User: How does this starting minibinder sit on its target, an acyl carrier protein from Eubacteriales?

Target: MIFEKIRDCIMSRTNLSESVVTMQASLRDDLCLDSFDLAELGIELEDVFAVTIPDEDLIAFHTVSDIVTFMKNSTK

Starting binder: SIARLMVGYRNAGTFDELDDVLDAVRDVIEAVRDEDAREDLFDALDRIREGVAAEPGVEDAKAALREGVSDVLTELILQ

Computed backbone of the complex, before any changes:
Amino acid sequence: MIFEKIRDCIMSRTNLSESVVTMQASLRDDLCLDSFDLAELGIELEDVFAVTIPDEDLIAFHTVSDIVTFMKNSTK
Amino acid sequence: SIARLMVGYRNAGTFDELDDVLDAVRDVIEAVRDEDAREDLFDALDRIREGVAAEPGVEDAKAALREGVSDVLTELILQ
């Protein structure tokens, strides 16, 4: 459920298929998101999950799994 | 924060509002602790502001801002 919401957010912003957006996918290298894209995605995720993502955590995200882990810790 | 400057960018429709976004970016740069990195980022921001001001229309200026700010954010991550 958490992963699927994150995947859907990423797919809505890109033309990437579901098969490309995996847990191990690199946000920059595999999903081709630049820093502006990642910041914008962060805003959307805050709204979808009703959480605050500190800048320190946002810039530390390298893979989809990093985001999933953050959301699991934030939304108990 | 980075998220708040992005909201300002999205909503900006005038050169003055784009300038406000660049001021928000300056505030993010001011938090950089490494003095040399901070100075380099301020210099980069000055060049972005000049490039934005040189554009003939707001949409062109907004695109220039996005590209420059993306580079600044990438440099912040490398800190």

Expert: It rests on the target through helices 1 and 4. All structures and binding outcomes here are computed predictions, not measurements.

Binder M6, Y9, R66 and V69 surround target F36, with M6 also reaching A39 and I43. Binder R66 forms salt bridges with target D34 and D37, S70 hydrogen-bonds to D34, and L73 and T74 meet S35. Binder I2 makes a backbone hydrogen bond to target D55, and I77 lies against I59. Each design is compared with its parent, the best one so far.

User: I need a binder at least as good as the parent. Does L73D clear that bar?

Expert: No, it is predicted to fall short. Binder L73, on helix 4, rests against target S35, and the aspartate version has no reliable placement. A charge is probably costly where a greasy side chain was sheltered from water.

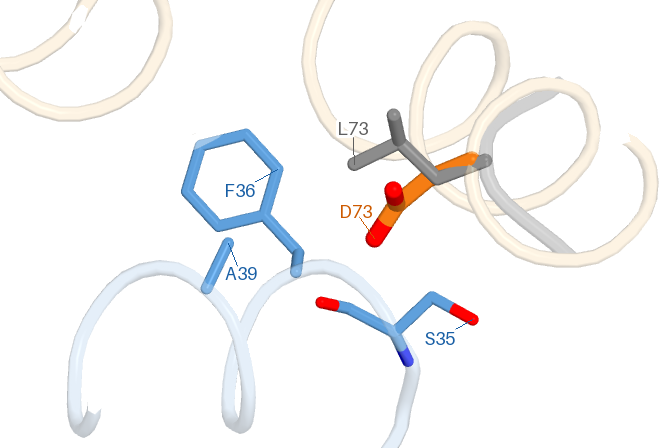
L73D on the parent's pose near target S35, F36 and A39, with the old side chain gray, the new one orange and target residues blue. The close-ups each come from a single predicted structure, whose polar contacts are dashed; the description keeps to bonds found in a majority of the models.

User: What is your best estimate: does V69R strengthen, weaken or preserve binding?

Expert: Weakens, by this estimate. Binder V69 touches the ring of target F36, and with arginine the docking becomes uncertain. A long, charged side chain seems ill-suited to this nonpolar spot. The start remains the parent.

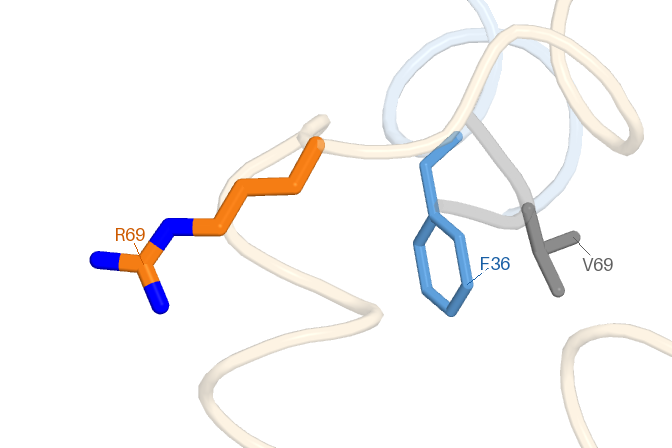
V69R on the parent's pose, beside target F36.

User: What's the likely effect of S70H?

Expert: Likely a large gain in binding, making this the parent. Serine hydrogen-bonds to target D34; histidine lies against R28 and D34 and hydrogen-bonds to S35, including its backbone. Its longer polar reach may explain the gain, but the whole binder also moves. Binder A3 picks up target A39, and R4 gains I43 and a salt bridge to E46, while binder M6 loses I43 and T74 its bond to S35.

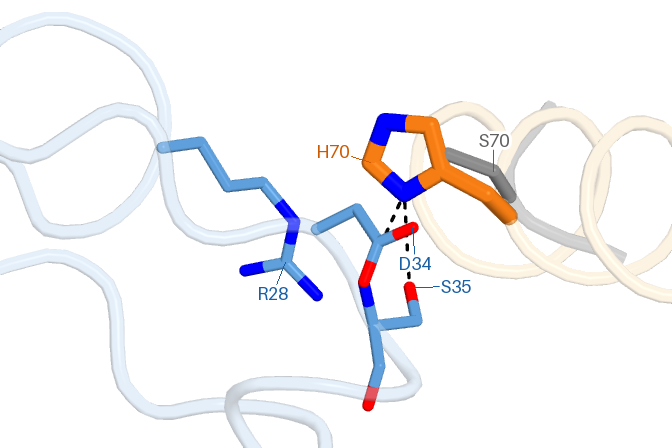
S70H in the new pose, with target R28, D34 and S35.

User: What does S1Y/R4V/V7F/L76F do to affinity?

Expert: Lowers it sharply in the prediction, leaving no dependable pose. In the parent, binder R4 pairs with target E46, V7 sits against A39, E40 and I43, and binder S1 and L76 only graze the target. Losing the salt bridge or crowding the target helix with phenylalanine could hurt, though no swap is isolated.

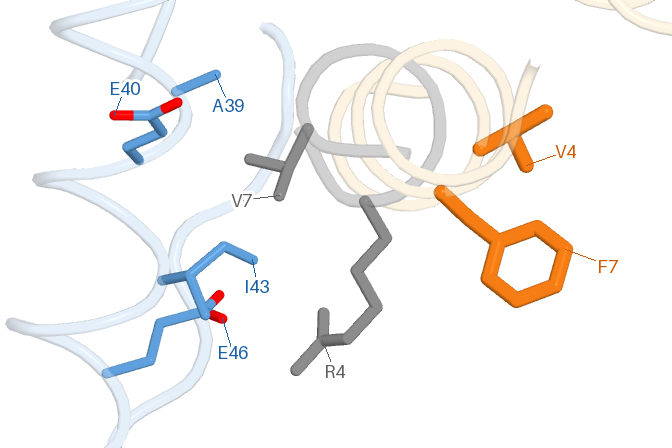
V7F and R4V on the parent's pose, with target A39, E40, I43 and E46.

User: After G68A/H70E, does binding go down?

Expert: No, predicted binding goes up instead, and both swaps carry forward. Binder E70 keeps a hydrogen bond to target S35 and lies against S35 and F36. Binder R10 gains target F36 and a salt bridge to D34, and A3 a backbone bond to D55, although some contacts go, including binder R66's bridge to D37. Position 68 makes no lasting target contact; alanine might steady helix 4, but the credit cannot be divided.

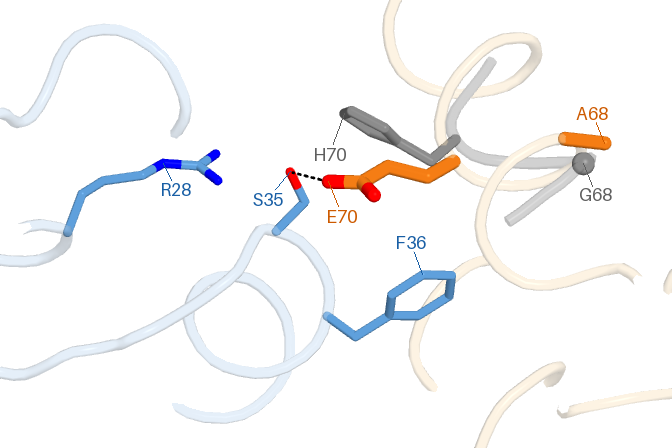
H70E and G68A in the new pose, with target R28, S35 and F36.

User: Does V28A leave binding intact?

Expert: Yes, essentially untouched, as modelled. Binder position 28, on helix 2, has no consistent contact with the target as either residue, which probably explains why trimming it matters little. The parent stays.

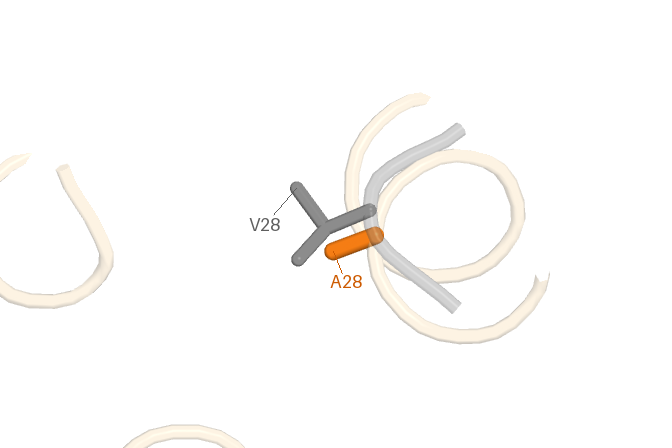
V28A, with no target residue close enough to draw.

User: Is M6F at least as good as the parent?

Expert: Yes, it is predicted to surpass it, and becomes the parent. On helix 1, both side chains touch target S35, F36 and A39, so new partners do not explain the gain. A rigid aromatic ring plausibly fits beside F36 more snugly than flexible methionine.

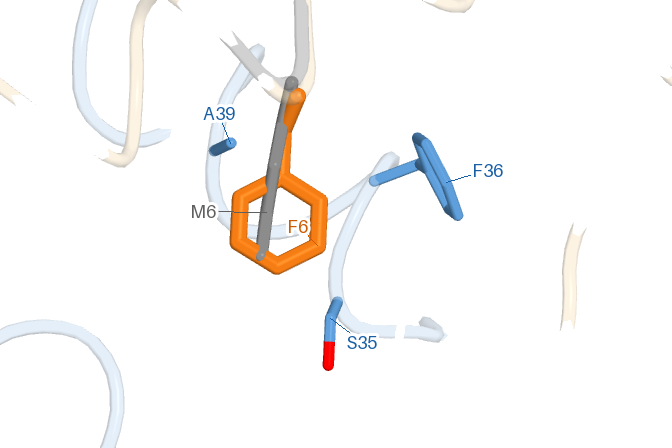
M6F against target S35, F36 and A39.

User: Would you estimate that S1D/A3L/F6Y/E70D strengthens, weakens or preserves binding?

Expert: Weakens it greatly, by this estimate, and no convincing complex emerges. In the parent, binder A3 fits against target A39, F6 covers S35, F36 and A39, and E70 bonds to R28 and S35. Leucine may crowd the fit, tyrosine may bury a hydroxyl, and aspartate shortens the reach at 70. S1D also brings an acid near target D55. Any of these could contribute.

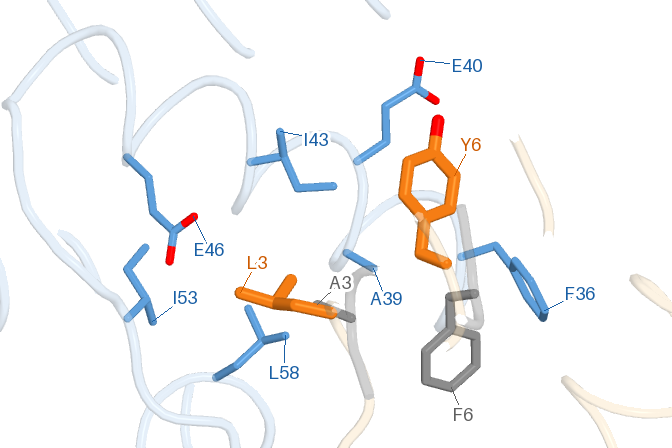
A3L and F6Y, with target residues including F36, A39 and I43.

User: What's the likely effect of A3Q/R4K/F6H/Y9H?

Expert: Likely a large loss in binding. These helix 1 residues supply nonpolar contact in the parent: A3 to target A39, R4 to I43, and F6 and Y9 to F36. The variant cannot be placed reliably. Glutamine and two histidines may together make this face too polar.

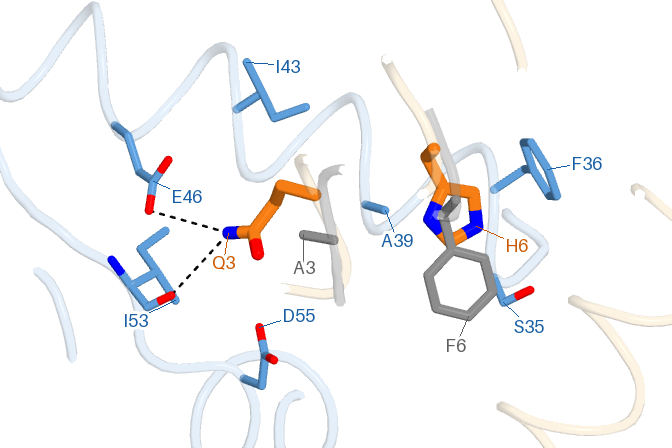
A3Q and F6H, with target residues including F36, A39, I43 and D55.

User: What does S1A/Y9W/R66K/I77V do to affinity?

Expert: Lowers predicted affinity steeply, with no clear docking left. Binder Y9 and R66 flank target F36, R66 pairs with D34, and I77 meets D55, E56 and I59; binder S1 is marginal. The swaps look conservative, but a larger ring, a different charged tip and a shorter branch may jointly spoil the fit.

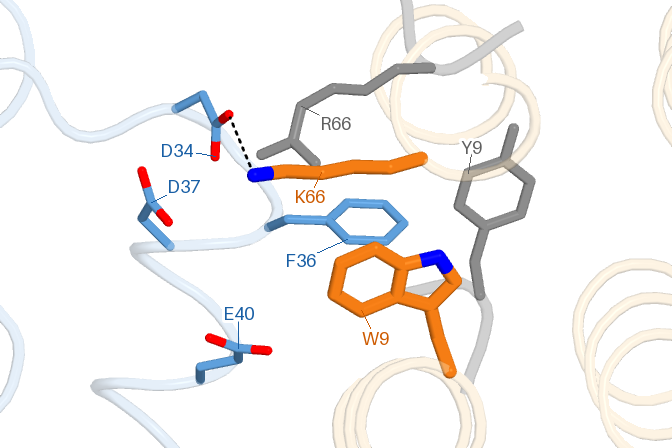
R66K and Y9W near target D34, F36, D37 and E40.

User: Does binding drop after F6M/V28A/L65N/E70D?

Expert: No, it is predicted to stay level, and the parent is kept. Binder M6 touches the same residues as F6, and positions 28 and 65 make no regular target contact. Binder D70 keeps a bond to target S35 and contact with F36 but lacks E70's bridge to R28, while binder R4 regains its bridge to E46. Since phenylalanine alone outperforms methionine, something here may offset its removal.

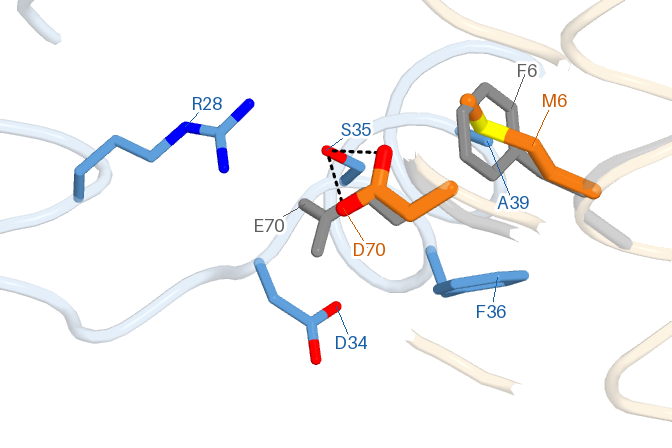
F6M and E70D with target R28, D34, S35, F36 and A39.

User: Does I2V leave binding intact?

Expert: Yes, computed binding hardly moves, and the parent keeps I2. Both residues bond to target D55 through the backbone, an interaction that should depend little on side-chain length.

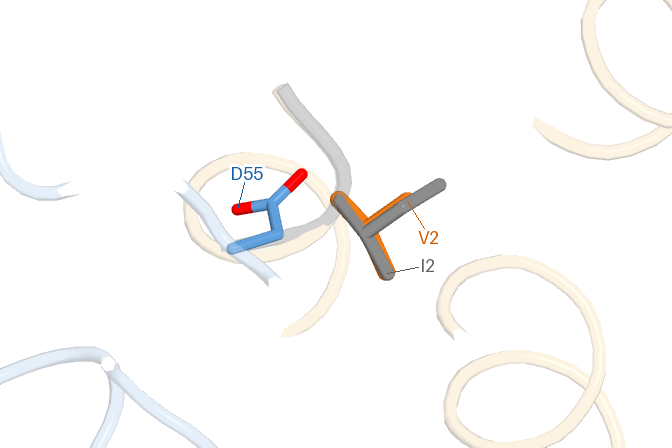
I2V beside target D55.

User: Does Y9F hold up against the parent?

Expert: Yes, it is predicted to match it, without replacing it. Either ring at binder position 9 leans on target F36, suggesting that the tyrosine hydroxyl adds little.

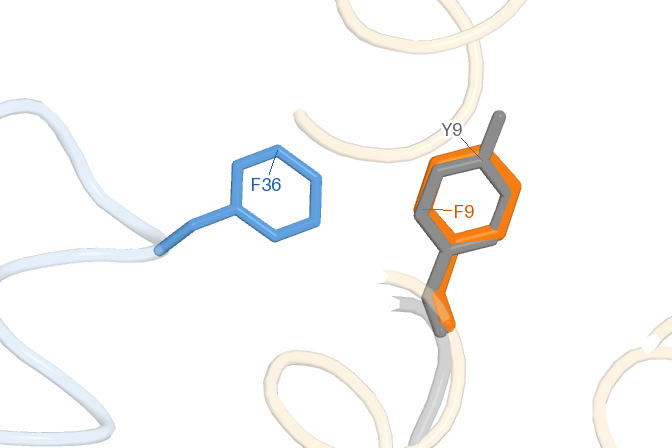
Y9F beside target F36.

User: What is your estimate for V7A/R10Y: stronger, weaker or the same?

Expert: Much weaker, by this estimate, with no trustworthy pose. In the parent, binder R10 bridges to target D34, D37 and E40, despite the like charge of target R13 nearby. Tyrosine cannot supply that positive charge, and alanine offers less surface than binder V7 to target A39, E40 and I43. Either loss could be responsible.

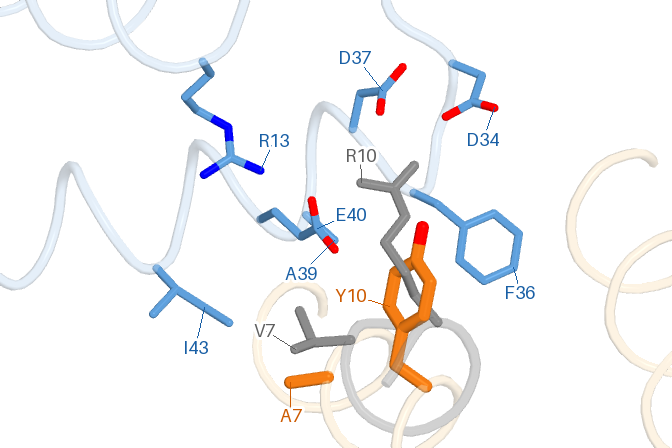
R10Y and V7A, with target residues including D34, D37, E40 and I43.

User: What's the likely effect of F6V?

Expert: Likely a large loss in binding. The binder shifts, and position 6 leaves target S35 for E40 and I43 while keeping F36 and A39. Binder A3 and V7 lose target A39, A3 loses its bond to D55, and binder E70 ends up near the like-charged target D34. Valine is probably too short to fill phenylalanine's place, and its branching suits helices less well.

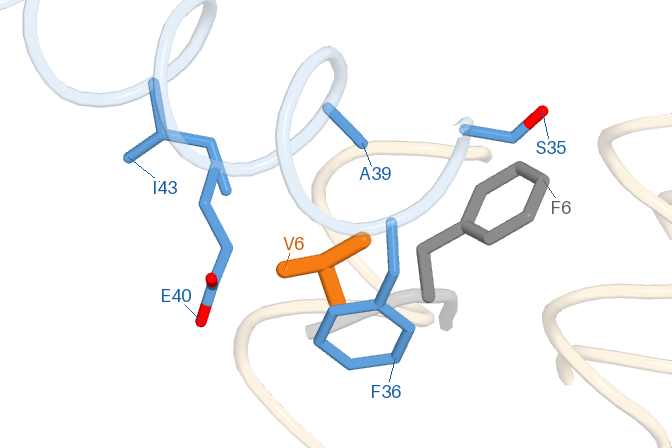
F6V with target S35, F36, A39, E40 and I43.

User: What does E39R/E50R/R66Y/T74I do to affinity?

Expert: Raises it, according to the prediction, and all four swaps are kept. Binder Y66 trades arginine's salt bridge with target D34 for a hydrogen bond, and lies against D34 and F36. Binder I74 only brushes the target, as threonine does. Binder R39 and R50, on helix 3, make no persistent contact, though their charge may suit an acidic target from a distance. Binder R10 also no longer sits close to target R13. No single swap can claim the gain.

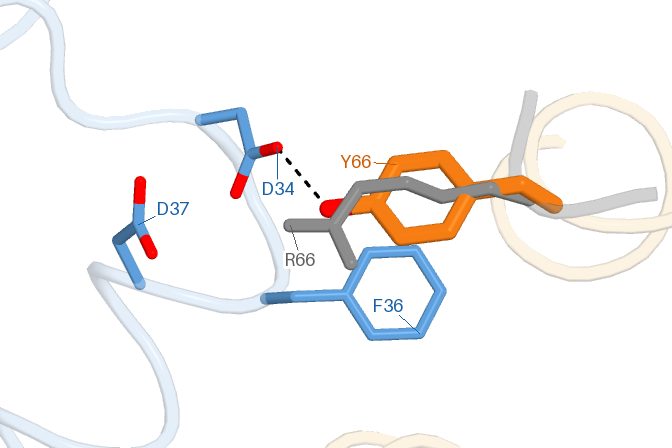
R66Y with target D34, F36 and D37.

User: Which design is best overall, and what does this target want from a binder?

Expert: That last design, predicted to bind far better than the start and with a confidently modelled interface. It carries M6F/E39R/E50R/R66Y/G68A/S70E/T74I.

Final binder: SIARLFVGYRNAGTFDELDDVLDAVRDVIEAVRDEDARRDLFDALDRIRRGVAAEPGVEDAKAALYEAVEDVLIELILQ

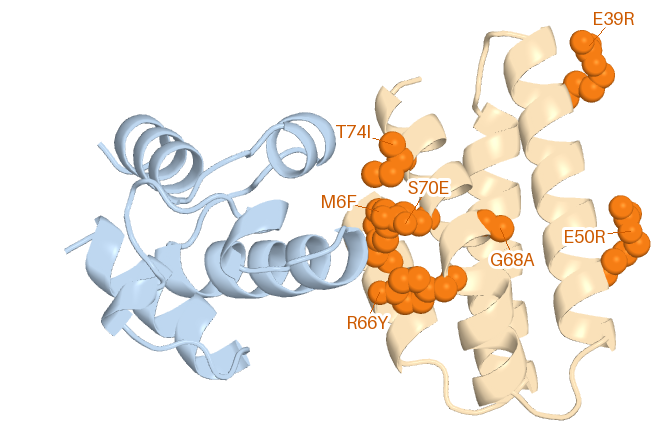
The final complex, with the target pale blue, the binder pale orange and side chains that differ from the start as orange spheres.

The predictions favor nonpolar cover around target F36: phenylalanine at binder position 6, and tyrosine or phenylalanine at 9. The best design adds tyrosine at 66, though its own contribution is unresolved. At 70, they favor a side chain that hydrogen-bonds to target S35, as glutamate, histidine and aspartate all do.

They also support keeping binder R10 against target D34, D37 and E40, compact A3 and V7 against A39 and I43, and I77 against I59, although that evidence comes from combined swaps. Binder positions 2 and 3 hold target D55 through backbone bonds, and 2 accepts isoleucine or valine.

They disfavor arginine at 69, aspartate at 73 and valine at 6, along with combinations that crowd helix 1's contact face, make it more polar or strip away its positive charge.